Editing a minibinder against a bacterial family 16 glycoside hydrolase

A phenylalanine lies at the heart of the site on this target, a bacterial family 16 glycoside hydrolase, where two strands of a 79-residue minibinder pair with the enzyme's own. Every structure here is computed, and each edit's effect is inferred from those models rather than measured.

Target sequence: MIELKDFEADYDFLAPVSGINGGLIYRNGQWLDANDTYGYLVAAETGQVVLGRGTAGGIYSAVASGGIPVVPVGTVRHARVLIKGDRHRVWVDGILAIDYSSSIYIDTLSKLGFNRFKNNVTAANTMTFRNLVIKSA

Starting binder: MKIIKIKEFEIIAKDKDNSNGHFFYLYVDLSPEEALKFLKSNGYEDVYSVEVDEEGRITRIETNDFIVLIKLEEIEEEE

Computed backbone of the complex, before any changes:
């Protein structure tokens, strides 16, 4: 099990159709009977990065968001994520979209993963992450 | 310092109408038996299988609702 509280991650991501969302999940504590986690959600074509924080029941509350250019569906995009102490930073295609500070979950949660969910209707249910490099920080 | 390189990580929903979120941890350093045991002890009873390549690296995790495909490239520890 990969567990890193503080890290830098670089990866490419792709969804083949509109409405597929997903991204890195970090500072996750699933085995504690809670979906306590941070995660961000970027559809490949969307103009927005949203950082969510989850609690029991798997519900994300948006805690930060930022604008990025809209691109055609199927475009491969690049994410850089830097999580160190209470500071959370996310770049997409070199644009800093999230710069957020919170000490919530800082010392207790360390699991890393990816999620995928579909927002309303399309047949393709795939989310692809490529060329992932994660470094402890 | 730890460095992890994954060539590809792909999440495929088996049911095209499934809108639910699903979390897939990076189990890439576990054996199939360890990953299944851990998942079951944490309430993920719908994991059907964990497959590996010739080097024992996890390449496929199948649950009731999802397939995850993984091409692990490297795990390094620096002193």

Each variant is built on the reference, the best design so far, and edits always name binder residues.

Lys2Ile + Glu10Lys + Leu26Phe comes first. Lys2 bonds through its backbone to target Ser136, Glu10 contacts target Thr126 and Thr128, and Leu26 pairs with target Leu112 while touching Ile2 and Phe114. This binder is predicted to outbind the start and becomes the reference. Binder Ile2 adds packing against target Ile2, Lys10 rests on both threonines, and Phe26 pairs with target Phe114, suggesting that the second strand has slid along. No single edit can be credited.

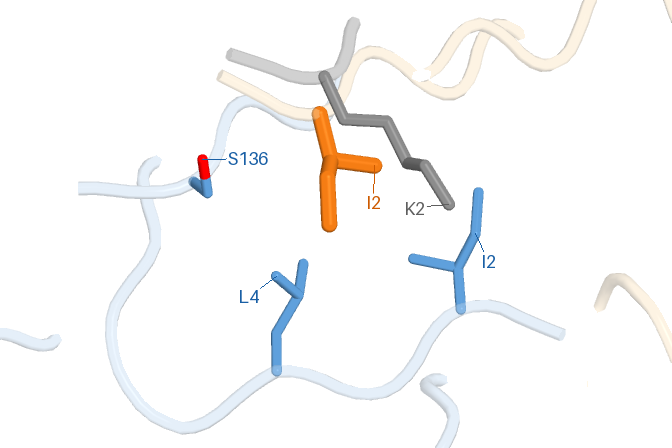
Lys2Ile beside target Ile2, Leu4 and Ser136, with the old side chain gray, the new one orange and target residues blue. Each close-up shows one of several predicted models, with close polar atoms joined by dashes; some don't hold up in repeat predictions, and the text doesn't count them.

Lys7Asp + Ala13Leu + Phe24Thr changes residues whose backbones pair with target Asn131, Asn125 and Arg116, respectively. Predicted affinity weakens. Those pairings survive and Leu13 adds packing, but binder Ile2 loses its bonds to target Ser136. The first strand's tip may be loosening, though the responsible edit is unclear.

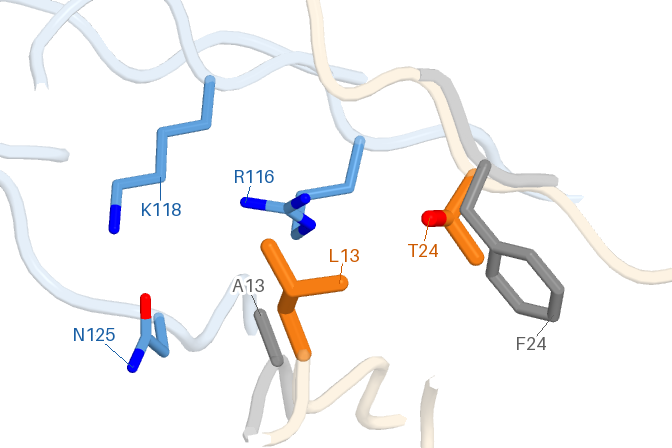
Ala13Leu + Phe24Thr with target Arg116, Lys118 and Asn125.

Ile6Val shortens a side chain lying on target Leu132, where the backbone pairs with Asn131 and Leu132. Computed affinity increases, and this variant becomes the reference. Valine keeps the same contacts, so they do not explain the gain; perhaps the smaller branched side chain fits more easily.

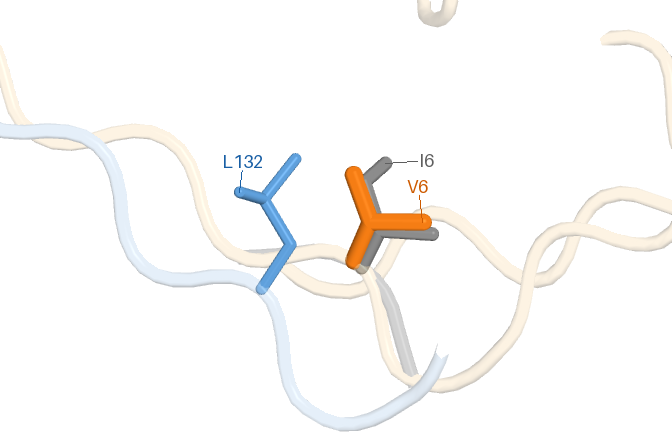
Ile6Val against target Leu132.

Ala13Asp puts a charge on a residue that only pairs with the backbone of target Asn125. The binder is predicted to roughly match the reference, which stays. Asp13 forms salt bridges with target Arg116 and Lys118, but binder Ile11 leaves target Phe114 and Asn115. Lost packing may cancel the polar gain.

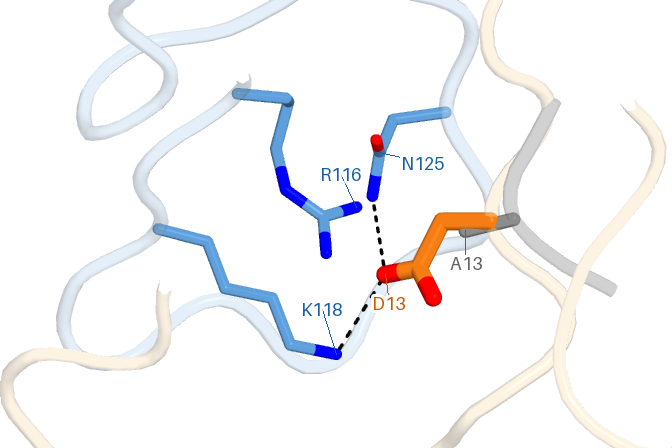
Ala13Asp with target Arg116, Lys118 and Asn125.

Lys7Tyr + Glu34Ser + Asn42Asp alters the residue paired with target Asn131 and two helix residues that only graze the target, near Trp31 and Ala34. Modelled affinity drops sharply. Tyr7 keeps the pairing and the new helix residues offer little contact, while binder Asp29 loses its salt bridge to target Lys111. The causes cannot be separated.

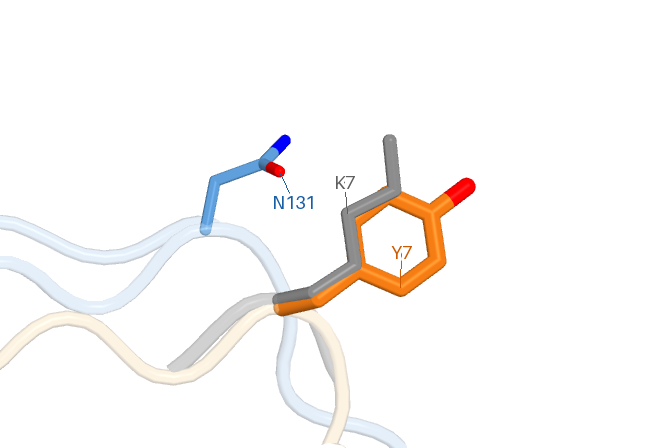
Lys7Tyr beside target Asn131.

Tyr27Asp replaces a ring that packs against target Trp31, Lys111 and Leu112 and hydrogen-bonds to Asn28. Predicted affinity falls far below the reference. Asp27 makes only glancing contact, probably because a short, charged side chain cannot cover this largely nonpolar patch.

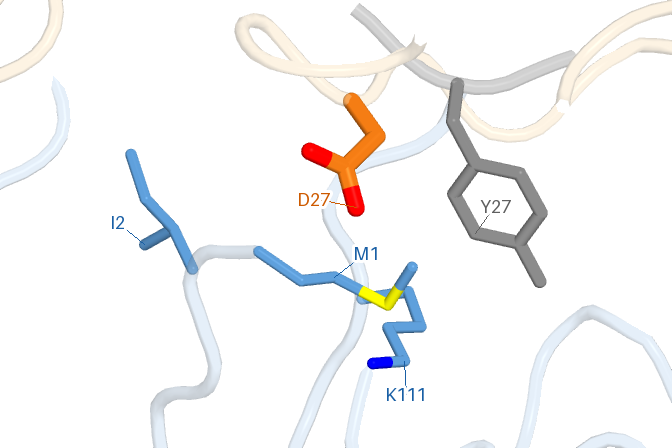
Tyr27Asp near target Met1, Ile2 and Lys111, with the old binder laid onto the new pose.

In Val6Glu + Ser41Asp + Asn42Phe, the outgoing valine sits on target Leu132, the serine bonds to the backbone of target Leu32, and the asparagine brushes target Ala34. The binder is expected to underperform the reference badly. Phe42 packs on Ala34, but Asp41 drops the hydrogen bond and Glu6 sets a charge against Leu132. Either of the last two could contribute.

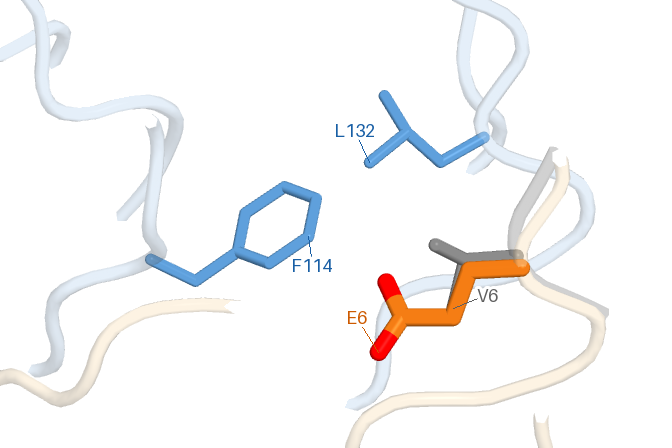
Val6Glu with target Phe114 and Leu132.

Ala13Asp + Tyr27Pro + Phe66Tyr edits the partner of target Asn125, the ring on target Trp31, and a ring resting on target Arg116. Predicted affinity weakens. Asp13 forms its salt bridges again, while Pro27 and Tyr66 hardly reach the target. Since Ala13Asp alone is about neutral, the other edits are likelier causes, and losing the ring at 27 fits the Tyr27Asp result.

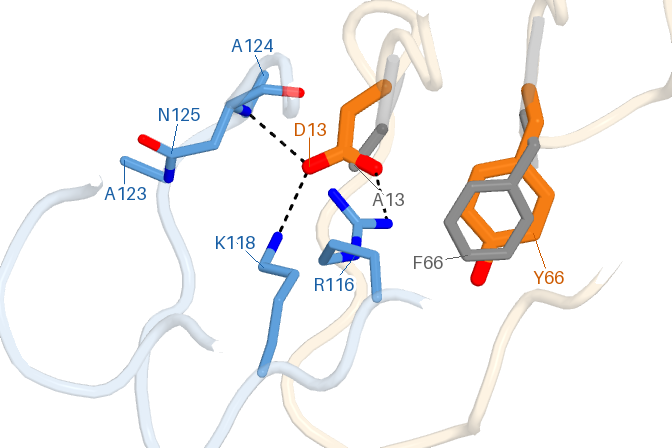
Ala13Asp + Phe66Tyr with target Arg116, Lys118 and Asn125.

Phe26Trp enlarges the residue whose backbone pairs with target Phe114. Computed affinity decreases steeply. The pairing persists, so the contacts give no explanation; the larger ring may crowd the binder's own fold.

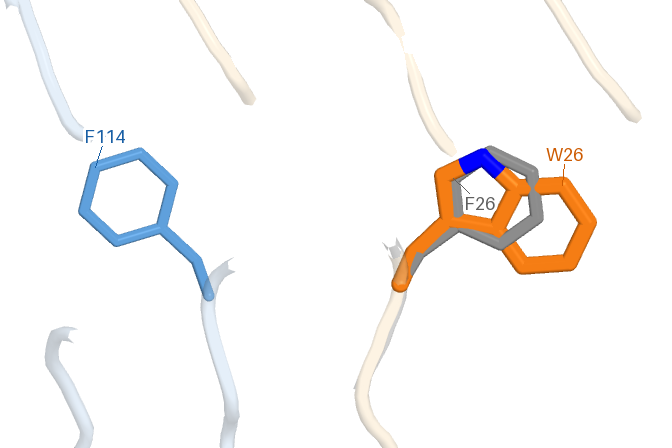
Phe26Trp beside target Phe114.

Leu30Pro changes a loop residue lying against target Trp31 and Lys111. The binder is predicted to fall well short of the reference. Pro30 only skims target Met1, and the first strand's pairing with target Ser136 shifts. Proline likely both removes packing and constrains the loop.

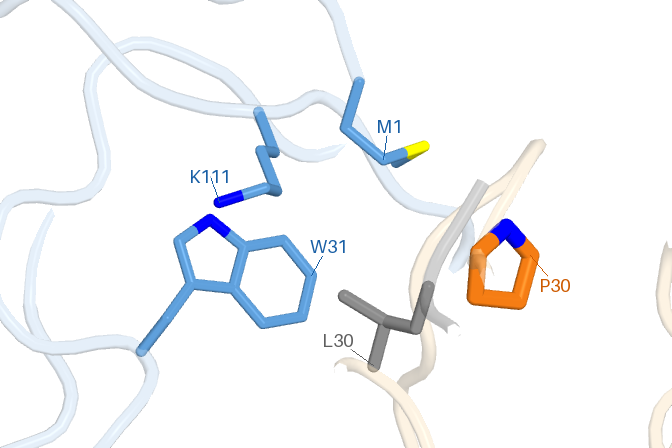
Leu30Pro with target Met1, Trp31 and Lys111.

Lys5Ile swaps a long side chain that lies on target Val133. Modelled affinity weakens greatly. Ile5 scarcely meets Val133, and binder Ile2 loses its bonds to target Ser136. Lysine's flexible stem may reach where branched isoleucine cannot.

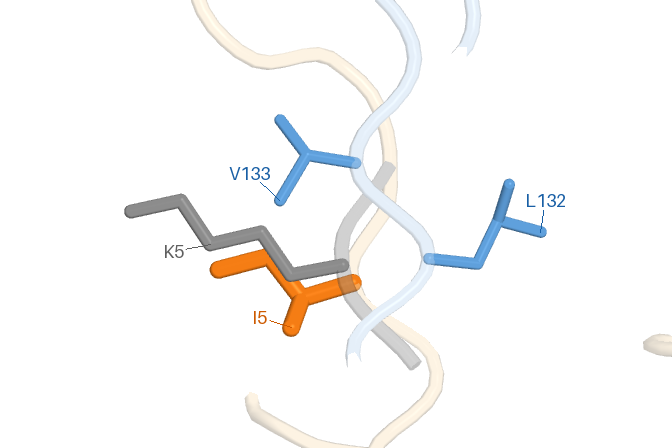
Lys5Ile near target Leu132 and Val133.

Tyr25Arg replaces a ring that touches target Ile25 and Asn115 and hydrogen-bonds to Thr37. Predicted affinity decreases relative to the reference. Arg25 keeps these contacts, so any cost may come from placing a charge beside nonpolar Ile25.

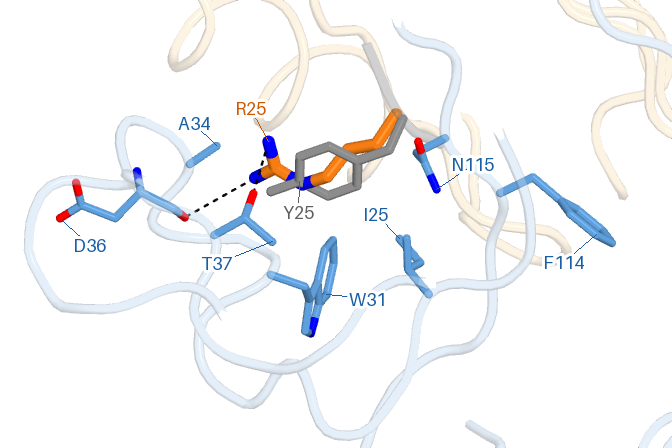
Tyr25Arg with target Ile25, Thr37 and Asn115.

His22Val alters a loop residue that pairs with and leans on target Lys118. The binder is expected to perform about like the reference, which stays. Val22 has only faint contact there, suggesting that this end of the pairing contributes little.

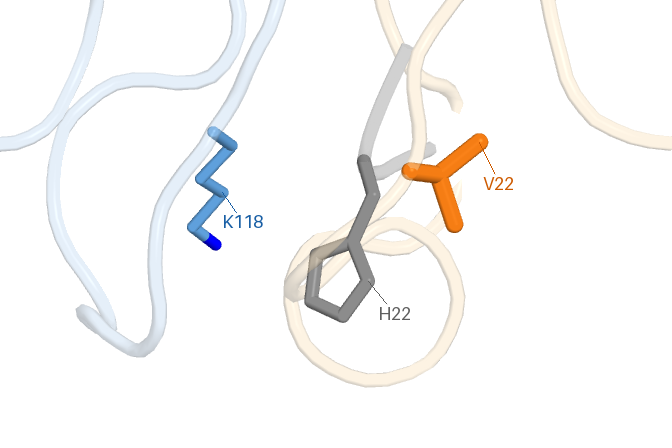
His22Val beside target Lys118.

Tyr25Met returns to the ring beside target Ile25, Thr37 and Asn115. Computed affinity is left about as it is, and the edit is not kept. Met25 gives up the Thr37 hydrogen bond but packs against target Ile25, Tyr60 and Asn115. Together with the arginine result, this suggests that uncharged bulk matters more than the bond.

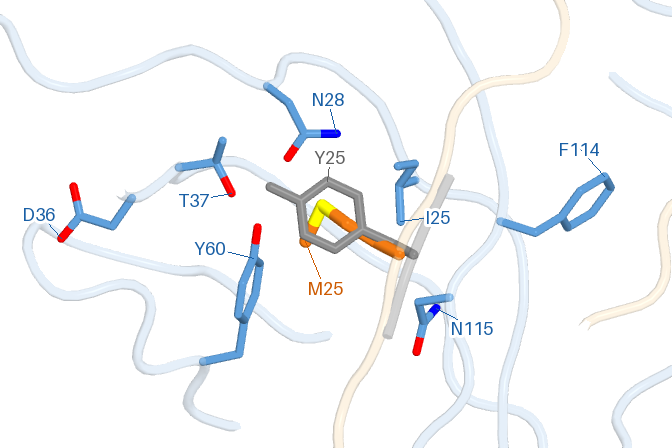
Tyr25Met with target Ile25, Thr37, Tyr60 and Asn115.

Lys7Glu reverses the charge of the residue paired with target Asn131. Predicted affinity decreases. The pairing holds, while binder Ile11 comes off target Phe114. Every variant replacing Lys7 has fared worse, though only this one isolates the position, and the local contacts do not say why.

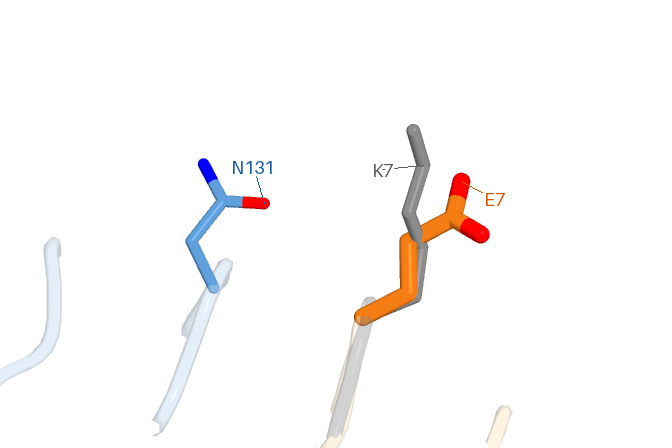
Lys7Glu beside target Asn131.

Val28Ser changes a residue that pairs with target Leu112 and packs against Leu112 and Phe114. The binder is predicted to underperform the reference by a wide margin. Ser28 loses both pairing and packing and merely brushes target Ile2. A small polar side chain probably cannot anchor the loop on this hydrophobic surface.

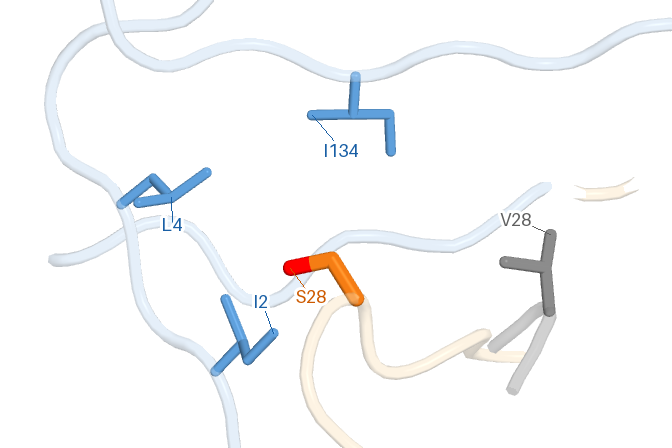
Val28Ser near target Ile2, Leu4 and Ile134, with the old binder laid onto the new pose.

Phe23Arg replaces a ring among target Leu41, Tyr60, Asn115 and Phe117. Modelled affinity is essentially unchanged, so the reference stays. Arg23 loses Tyr60, keeps the rest and hydrogen-bonds to Asn115. Its long stem and the new bond may together stand in for the ring.

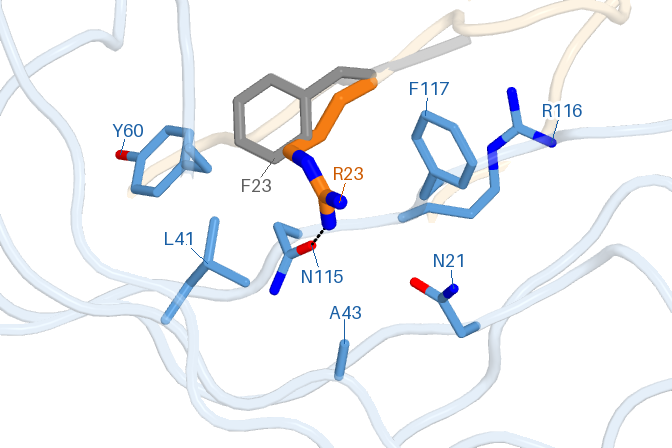
Phe23Arg with target Leu41, Tyr60, Asn115 and Phe117.

Phe9Trp enlarges a ring that packs against target Phe114 and Phe129 and pairs with the latter. Predicted affinity falls far below the reference. Trp9 retains these contacts, but binder Ile11 leaves target Phe114 and Asn115, and binder Lys5 leaves target Val133. The extra bulk probably displaces its strand neighbours.

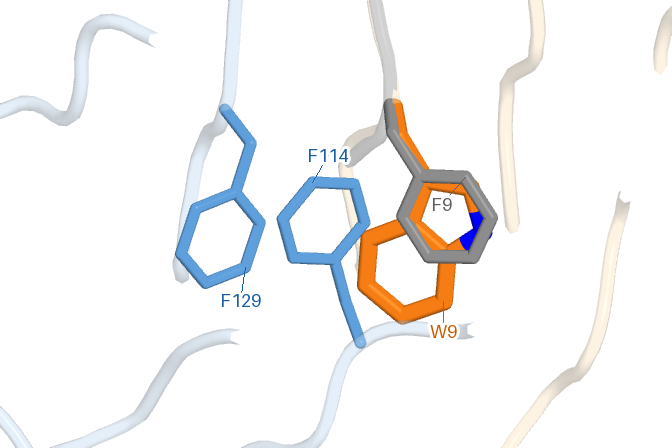
Phe9Trp against target Phe114 and Phe129.

The best design overall carries Lys2Ile + Ile6Val + Glu10Lys + Leu26Phe. It is predicted to bind far better than the start, with a confidently modelled interface.

Final binder: MIIIKVKEFKIIAKDKDNSNGHFFYFYVDLSPEEALKFLKSNGYEDVYSVEVDEEGRITRIETNDFIVLIKLEEIEEEE

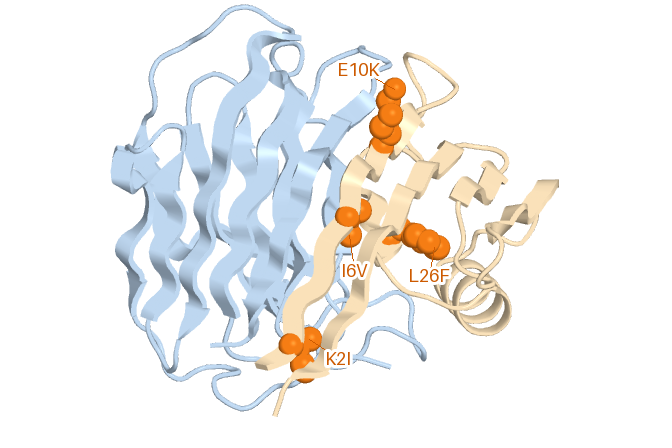
The final complex, with the target pale blue, the binder pale orange and the side chains that differ from the start as orange spheres.

The predictions favor a binder that pairs along two target strands, Asn125 to Ser136 and Leu112 to Lys118, and covers the hydrophobic surface around target Phe114. On the binder, that means phenylalanine at 9 and 26, valine at 6 and 28, and tyrosine at 27 and leucine at 30 against target Trp31 and Lys111. Lysine is preferred to the alternatives tried at 5 and 7. Binder positions 13, 22 and 23 are more forgiving, and 25 accepts tyrosine or methionine, though less readily arginine.

The models disfavor tryptophan at 9 or 26, short polar side chains at 27 or 28, and proline at 30. Extra salt bridges to target Arg116 and Lys118 bring no predicted gain, so preserving strand pairing and snug nonpolar packing comes first.